# A nanobody against a helix-turn-helix protein from Actinomadura

The target was a helix-turn-helix domain-containing protein from Actinomadura, and the sequence used may represent just one domain of it.

Target sequence: MTTQLRSPHEQVAEEVRALLARRRMSGRAAARQLGWTSDYMHRRLDGRTAFDVNDVTAIARLLDVPISALFAGLDSRDDQTRKTLIPDLDKPITQR

The site ran along one helix, through the loop that followed, and onto the neighboring helices. It mixed charged side chains, especially arginines, with small or nonpolar ones. The binder was a nanobody (VHH) of 112 residues.

Starting design: EVQLVESGGGLVQAGGSLRLSCVASGILPPGQTIAWYRQPPGNERDWVATIATISYHEADSVKGRFTVSRDNAKNTLYLQMNSLEPEDTATYYCWDIPMGIWGQGTLVTVSS

Structure prediction before any mutation:
């Protein structure tokens, strides 16, 4: 059995797709309202490219949700672990 | 040119199970960008479920009873429906999220 973890940007893309589906808004329609090309939106919805902070902020405003809603999967797992590790974030974790 | 075709609908007794298929054709992203909807008689089309890589997003009305899966090699998305109730009676559609393309729908009737 192989365990595979999604990257953070793939998890955000999954949440954006779920919210779009609940509103019956296509990626193409959302891109049009945001002033984005369809290709820009599709590459991010597929998880090939990450939504950046400006993208996430624009999407949250468009969908009338708090930005935290787009990070729901990430908020449920490792936020405290990341806060604890912030001093060593750019270095390997070392057990002493 | 995306085309979506649903199948597998039919008549089933309450408490029963049914598996719907959504076959995608044309030039489109893999099936992970497709969601299921349903339209009960006389009502609007409602979201049912969207497949995610690790998690499953579902409507409260179907909580714990439906499972979405996919076969990317066949461009097919599945909706496994268990513990069906008469309120699940509806025409079921798959929807391509990026392009906004609907399938033709497949009718599910749940008798008591």
């Amino acid at each position: 059995m192989t365990t595979q973890l999604r990257s953070p940007h793939e998890q955000v893309a999954e949440e954006v797709r779920a919210l779009l589906a609940r509103r019956r808004m296509s990626g193409r329609a959302a891109a049009r309202q945001l002033g984005w090309t369809s290709d820009y939106m599709h590459r991010r919805l597929d998880g090939r490219t990450a939504f950046d902070v400006n993208d996430v902020t624009a999407i949250a405003r468009l969908l009338d949700v708090p930005i935290s809603a787009l990070f729901a999967g990430l908020d449920s797992r490792d936020d405290q672990t990341r806060k604890t590790l912030i001093p060593d974030l750019d270095k390997p974790i070392t057990q002493r | 040119e995306v085309q979506l075709v649903e199948s597998g609908g039919g008549l089933v007794q309450a408490g029963g199970s049914l598996r719907l298929s959504c076959v995608a054709s044309g030039i489109l992203p893999p099936g992970q960008t497709i969601a299921w909807y349903r339209q009960p008689p006389g009502n609007e089309r409602d979201w049912v479920a969207t497949i995610a890589t690790i998690s499953y997003h579902e409507a409260d009305s179907v909580k714990g009873r439906f499972t979405v899966s996919r076969d990317n090699a066949k461009n097919t998305l599945y909706l496994q429906m268990n513990s069906l109730e008469p309120e699940d009676t509806a025409t079921y559609y798959c929807w391509d999220i990026p392009m906004g393309i609907w399938g033709q729908g497949t009718l599910v009737t749940v008798s008591s």

All structures and outcomes described here were computed, so they are predictions of binding and not measurements. Numbering is sequential along each chain and follows no antibody scheme.

At the start, the binder's third complementarity-determining loop (CDR3) lay against the target with Trp95 on the stretch from Arg24 to Ser26, while Ile97, Pro98 and Met99 offered backbone hydrogen bonds around target Gly27 and Arg28. In CDR1, Thr33 rested on target Arg17, and in CDR2, Thr53 hydrogen-bonded to target Glu14. Framework residues Tyr37, Arg45, Trp47 and Trp102 gathered around target Ala21, Arg22 and Arg24.

At each step, a script made one or more swaps in the parent sequence, meaning the best design so far, and the variant was compared with that parent.

## Step 1: W95Y

W95Y was predicted to disfavor complex formation, and by a wide margin. Binder Trp95 had lain across target Arg24, Met25 and Ser26, but with tyrosine no reliable binding arrangement emerged. An indole offers a broad face to arginine and methionine side chains, and a smaller ring may have covered too little of this loop.

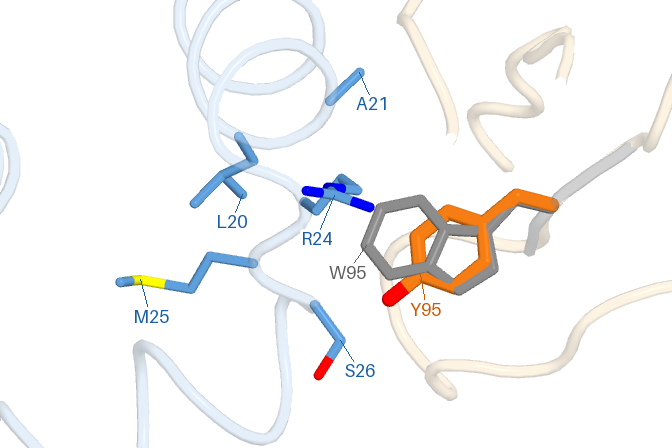
W95Y laid onto the earlier design's pose, with the old side chain gray, the new one orange, and target residues including Arg24, Met25 and Ser26 blue. Dashes in these pictures mark polar contacts in a single prediction; the text follows the consensus of the predictions, so the two can differ.

## Step 2: W95S+P98T

When W95S+P98T was tried, modelled binding to the target dropped. Alongside the tryptophan's contacts, binder Pro98 had leaned on target His42 and hydrogen-bonded to the backbone of Gly27 and Arg28. The variant could not be placed with confidence. It gave up both an aromatic surface and a rigid ring, and their costs could not be separated.

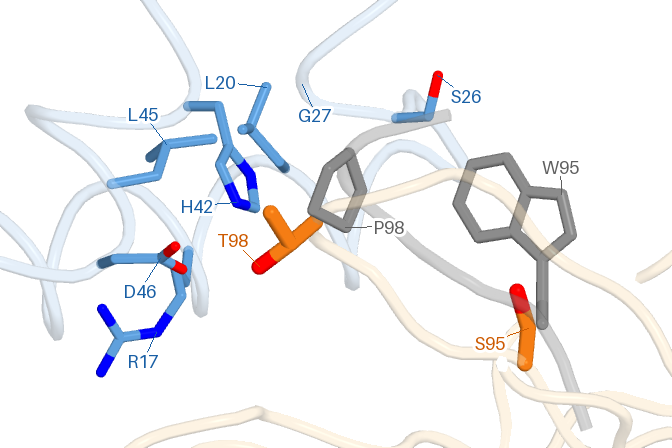
W95S+P98T, shown with target residues including Ser26, Gly27, His42 and Leu45.

## Step 3: I97F

After I97F, the binder was predicted to hold the target far more loosely than the parent sequence did. Binder Ile97 had nestled against target Arg17, Leu20 and Ala21 while its backbone paired with that of Gly27. Phenylalanine left the complex poorly defined. Although also hydrophobic, its larger, flat side chain probably suited the space less well.

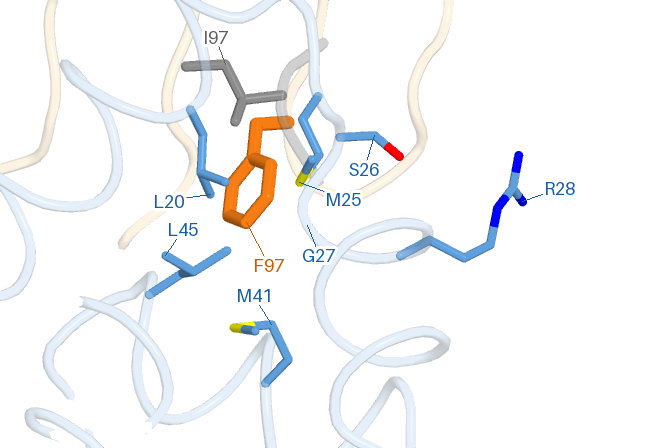
I97F laid onto the earlier pose, near target Leu20, Gly27, Met41 and Leu45.

## Step 4: I97Y

Predicted affinity for the I97Y variant went down sharply. The isoleucine's fit against target Leu20 and Ala21 gave way to an uncertain placement of the binder. Tyrosine brought similar bulk to phenylalanine, plus a hydroxyl that would be costly to bury without a hydrogen-bond partner.

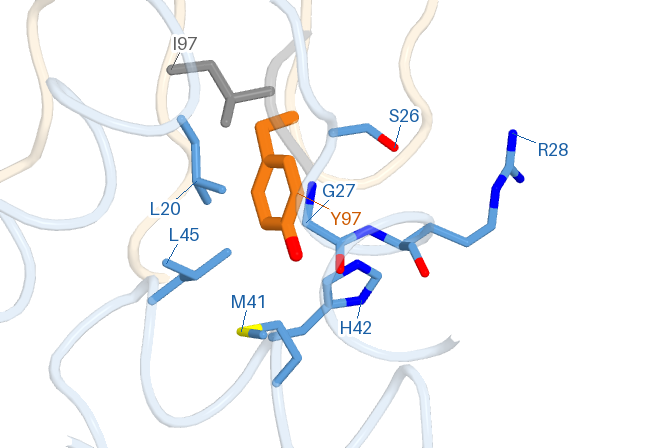
I97Y laid onto the earlier pose, near target Leu20, Gly27, His42 and Leu45.

## Step 5: I97K

The effect of I97K was much weaker predicted binding. No dependable complex replaced the one built around binder Ile97. Lysine is flexible, but it would have carried a positive charge into a nonpolar spot beside target Arg17. The starting design remained the parent sequence.

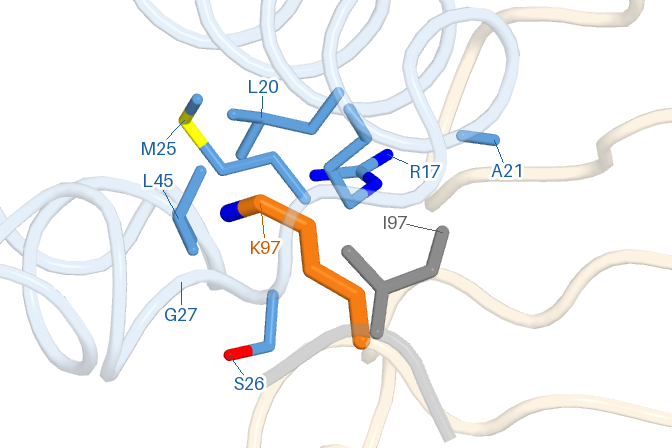
I97K laid onto the earlier pose, near target Arg17, Leu20 and Ala21.

## Step 6: T50M

T50M was computed to favor complex formation. Binder Thr50, in CDR2, had only grazed target Ala18 and Ala21, and methionine did the same, so the contacts did not explain the gain. A longer, pliable nonpolar side chain is at least a reasonable neighbor for an alanine-rich helix face. Met50 was carried forward in the parent sequence.

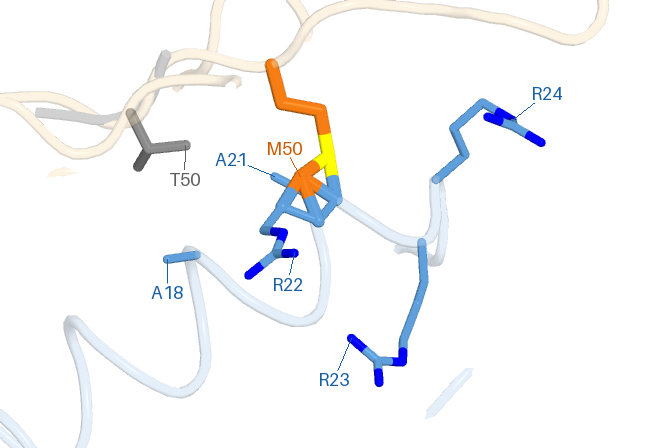
T50M, with the old binder laid onto the new pose, near target Ala18, Ala21 and Arg22.

## Step 7: I97F

I97F was tried with Met50 in place, and computed binding fell steeply. Binder Ile97 had still occupied its spot against target Arg17, Leu20 and Ala21, whereas the variant found no convincing position. The change in CDR2 had apparently done nothing to accommodate a ring here.

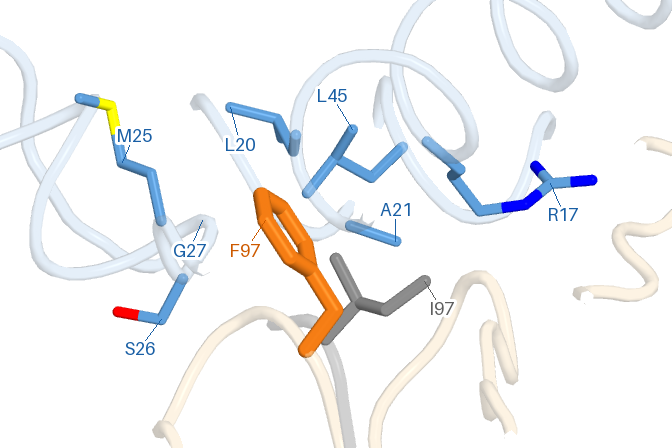
I97F laid onto the earlier pose, near target Arg17, Leu20, Ala21 and Gly27.

## Step 8: P30W+H57Q

After P30W+H57Q, the binder's expected hold was looser than that of the parent sequence. Pro30 in CDR1 had touched target Asp46, and His57 in CDR2 had rested on target Ala18. The new contacts were too uncertain to read. Added bulk in CDR1, loss of the histidine ring, or both could have been responsible.

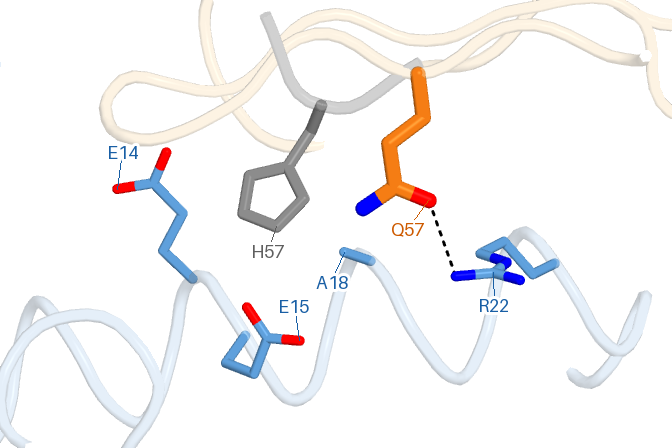
H57Q, shown with target Glu14, Glu15, Ala18 and Arg22.

## Step 9: P98E

Predicted affinity for the P98E variant went far down. Binder Pro98 had sat against target His42, with backbone hydrogen bonds to that residue and to Gly27 and Arg28. With glutamate, no trustworthy arrangement appeared. Proline restricts its own backbone and may have held CDR3 in the shape those bonds required.

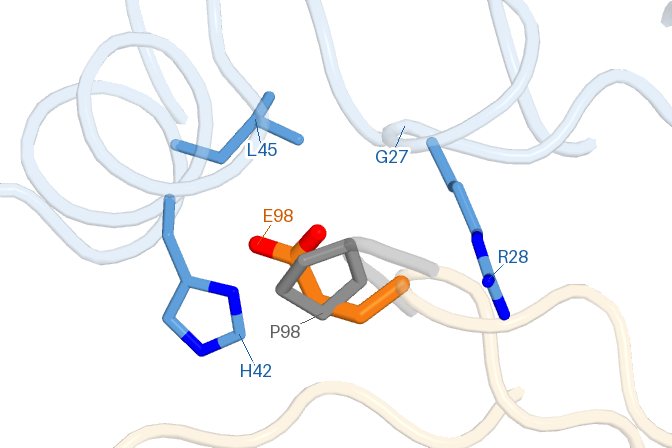
P98E, shown with target Gly27, Arg28, His42 and Leu45.

## Step 10: G100N

The expected effect of G100N was a large loss of binding strength. Gly100, in the binder's CDR3, had merely brushed target Ser26, yet the variant had no well-defined place on the target. So light a contact hardly explained the loss. The loop may have needed glycine's small size or its unusual backbone angles.

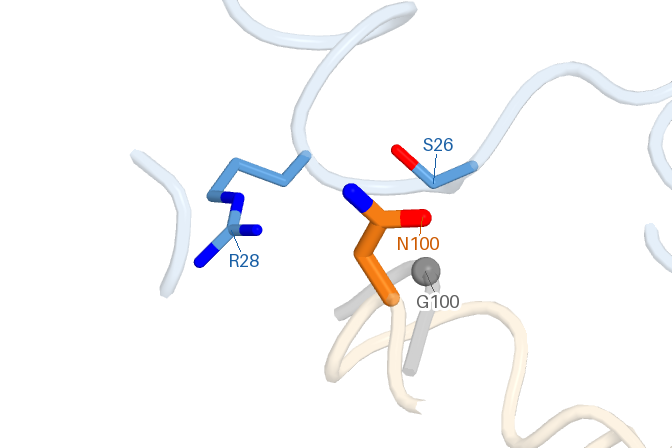
G100N laid onto the earlier pose, near target Ser26 and Arg28.

## Step 11: G31T

G31T was predicted to favor complex formation. Neither glycine nor threonine at this CDR1 position made lasting contact with the target. Elsewhere, however, binder Gln32 settled against target Arg17, and binder Trp102 regained the contact with target Arg24 seen at the start. The benefit was probably indirect, with the branched threonine limiting the loop's freedom and positioning its neighbor. Thr31 joined Met50 in the parent sequence.

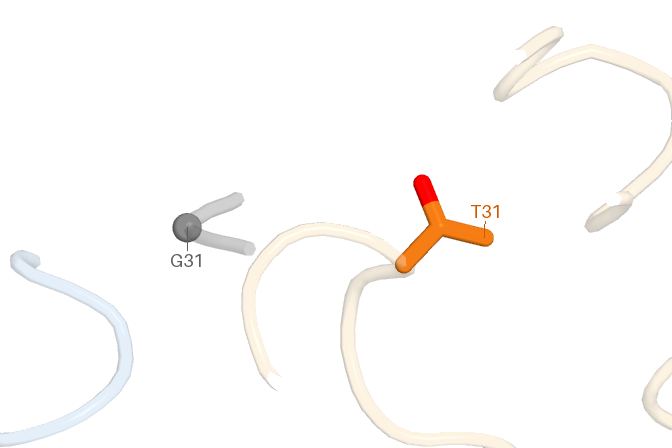
G31T, with the old binder laid onto the new pose and no target residue close enough to be drawn.

## Step 12: I97F

With I97F tried on this new parent, modelled binding dropped heavily. Binder Ile97 had met target Arg17 and Leu20 and kept its backbone bond to Gly27, while the phenylalanine variant could not be reliably positioned. The same result in different backgrounds pointed to a local problem of shape.

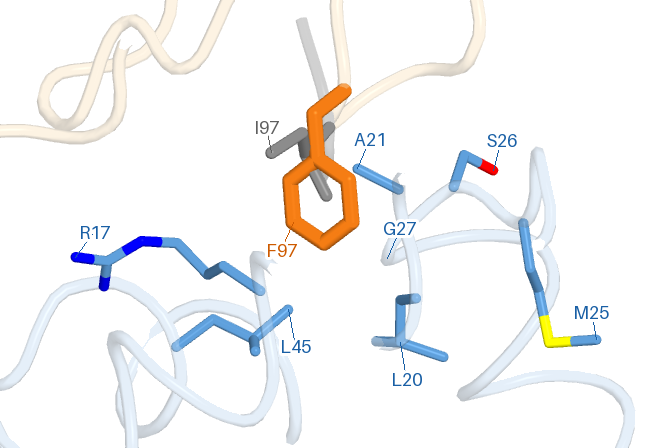
I97F, shown with target residues including Arg17, Leu20, Gly27 and Leu45.

## Step 13: G100D

After G100D, the binder was expected to grip much more loosely than the parent sequence. The glancing contact of binder Gly100 with target Ser26 gave way to an unresolved complex. Since neutral asparagine had also fared badly, losing glycine seemed a better explanation than gaining a charge.

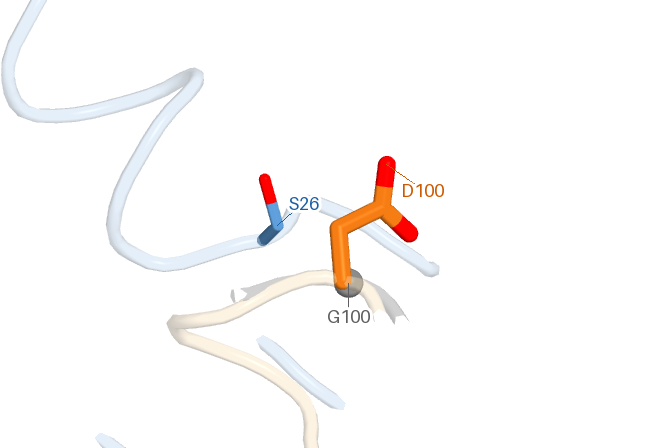
G100D laid onto the earlier pose, beside target Ser26.

## Step 14: W95I

Predicted affinity for the W95I variant declined greatly. Binder Trp95 had covered target Arg24, Met25 and Ser26, and isoleucine yielded no credible alternative arrangement. Taken with W95Y, this suggested that neither a smaller aromatic ring nor a branched hydrocarbon could stand in for the indole.

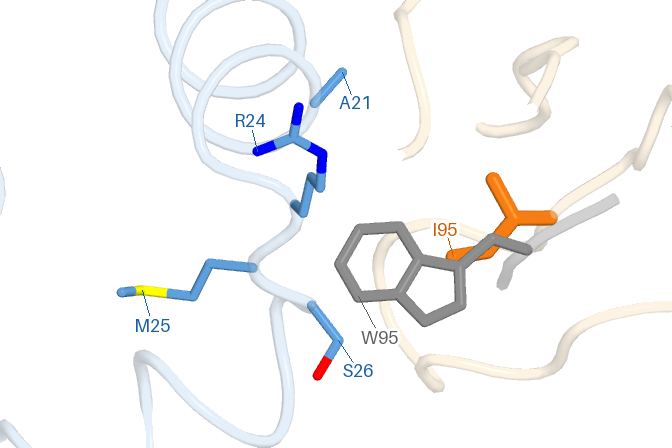
W95I, shown with target Ala21, Arg24, Met25 and Ser26.

## Step 15: P98N

The effect of P98N was far weaker modelled binding. Binder Asn98 kept the backbone bonds to target Gly27 and Arg28, stayed against His42, and added hydrogen bonds to His42 and Asp46. It lost proline's contact with target Leu45, however, while binder Pro30 left target Asp46 and binder Trp102 left target Arg24. New hydrogen bonds must compete with water, and these apparently did not repay the lost rigidity and packing.

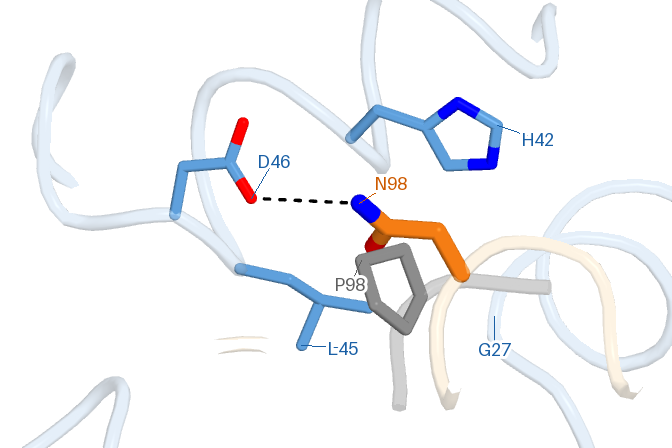
P98N, with the old binder laid onto the new pose, near target Gly27, His42, Leu45 and Asp46.

## Step 16: P98V

P98V was predicted to disfavor complex formation to a large degree. Valine reproduced proline's backbone bonds to target Gly27 and Arg28 and its contacts with His42 and Leu45. The losses lay elsewhere, as binder Pro30, Gln32 and Trp102 no longer rested on target Asp46, Arg17 and Arg24, respectively. Reaching Leu45 was therefore not enough, and a role for proline in shaping the loop best fitted all the swaps at this position.

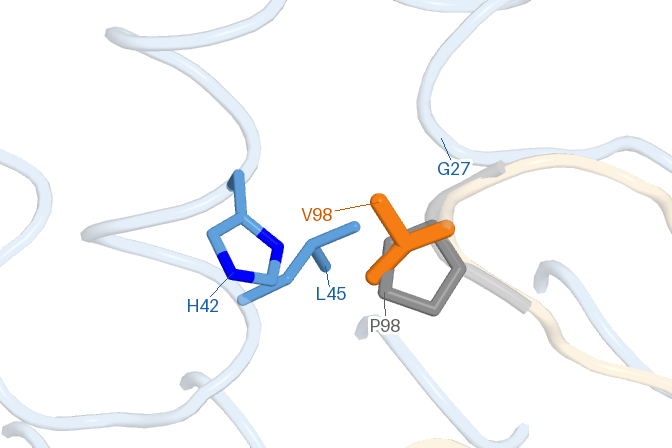
P98V, shown with target Gly27, His42 and Leu45.

## Step 17: H57Y+G100D

When H57Y+G100D was tried, computed binding dropped sharply. Binder His57 and Gly100 had only skimmed target Arg22 and Ser26, respectively, and the variant's position was uncertain. G100D had been very damaging alone and could account for the result, leaving the effect of Tyr57 unknown.

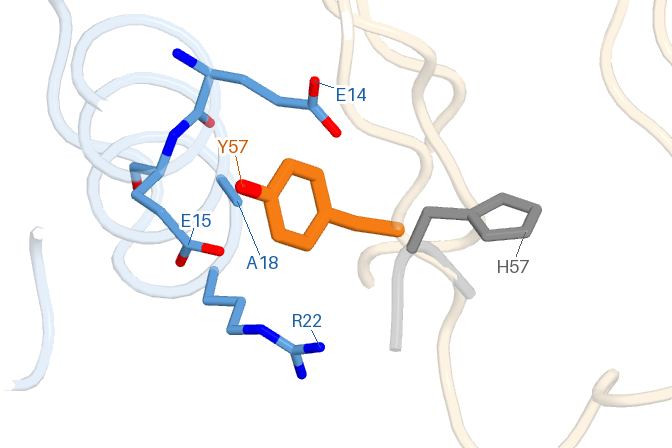
H57Y laid onto the earlier pose, near target Glu14, Glu15, Ala18 and Arg22.

## Step 18: I54H+I97F

After I54H+I97F, the binder's predicted hold was far looser than that of the parent sequence. In CDR2, Ile54 had lightly touched target Glu14, Glu15 and Gly73, whereas His54 made no lasting contact. Binder Phe97 kept isoleucine's contacts and also lay against target Ser26, Gly27 and Leu45.

Elsewhere, binder Met50 and Trp95 moved against target Ala21, and binder Ser55 hydrogen-bonded to target Glu14. In CDR1, however, Pro30 parted from target Asp46 and Gln32 from target Arg17. The ring may have found room by shifting the binder at the expense of CDR1. Its showing as a single swap made I97F the likelier cause.

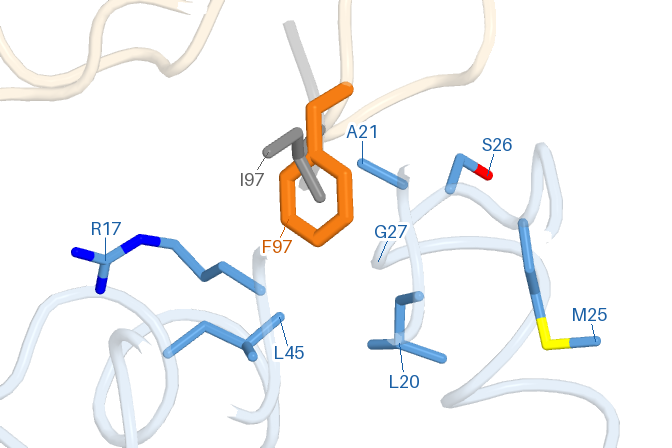
I97F, shown with target residues including Arg17, Leu20, Ser26, Gly27 and Leu45.

## Step 19: I54H+S55R

Predicted affinity for the I54H+S55R variant went up greatly. Binder Ile54 had been at the margin of the interface, and Ser55 had lacked a steady partner. Now His54 lay against target Gln11, Glu14 and Glu15, hydrogen-bonding to both glutamates and to the backbone of Ala72. Binder Arg55 rested on target Glu15 and Ala72 and formed a salt bridge with Glu15.

Hydrogen-bond donors and a positive charge plausibly suited this acidic patch. Neither swap was tried alone, and His54 had not engaged when paired with I97F, so the credit belonged to the pair. Both were kept.

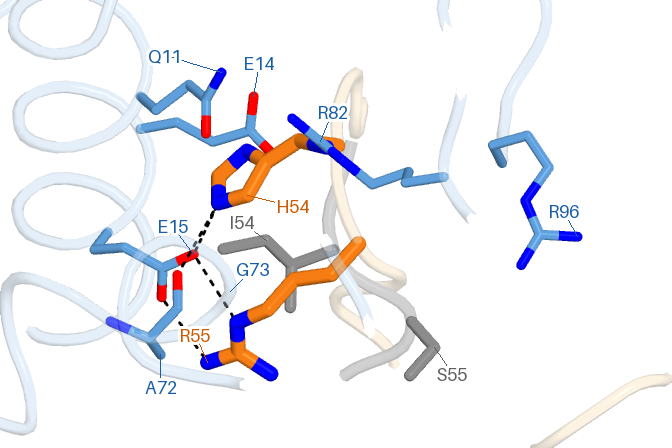
I54H+S55R, with the old binder laid onto the new pose, near target Gln11, Glu14, Glu15 and Ala72.

## G31T+T50M+I54H+S55R

The best design overall carried G31T+T50M+I54H+S55R. Its predicted binding was far better than that of the starting design, and its interface was modelled with confidence.

Final design: EVQLVESGGGLVQAGGSLRLSCVASGILPPTQTIAWYRQPPGNERDWVAMIATHRYHEADSVKGRFTVSRDNAKNTLYLQMNSLEPEDTATYYCWDIPMGIWGQGTLVTVSS

In this complex, binder Met50 lay against target Arg17 and Ala18, binder His57 hydrogen-bonded to target Glu14, and binder Tyr56 reached target Arg96. Framework Glu44 formed a salt bridge with target Arg24. The sequence of CDR3 was unchanged.

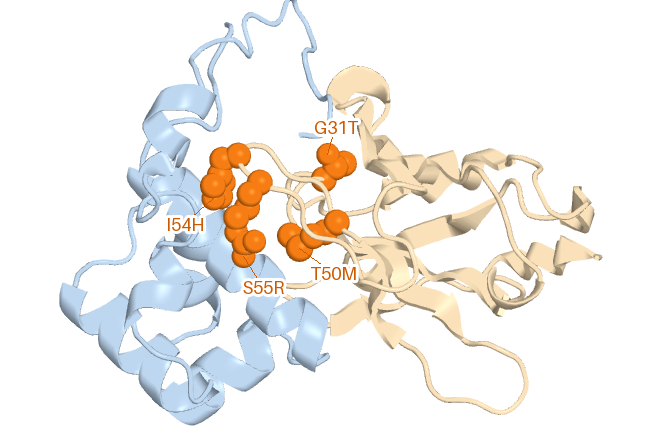
The whole final complex, with the target pale blue, the binder pale orange, and the side chains that differ from the start as orange spheres.

## What this target wants from a binder

The predictions favored a closely fitted CDR3: the broad indole of Trp95 over target Arg24 to Ser26, the branched aliphatic Ile97 against target Arg17 and Leu20, the rigid Pro98 pairing its backbone with target Gly27 and Arg28, and glycine at position 100. They argued against smaller side chains at 95, aromatic rings or lysine at 97, replacing proline at 98, and asparagine or aspartate at 100, even where a replacement added contacts.

Around that core, the predictions favored methionine at binder position 50 beside the helix's alanines and threonine at 31, probably for its effect on CDR1. Above all, they favored histidine at 54 together with arginine at 55, presenting hydrogen-bond donors and positive charge to target Glu14 and Glu15.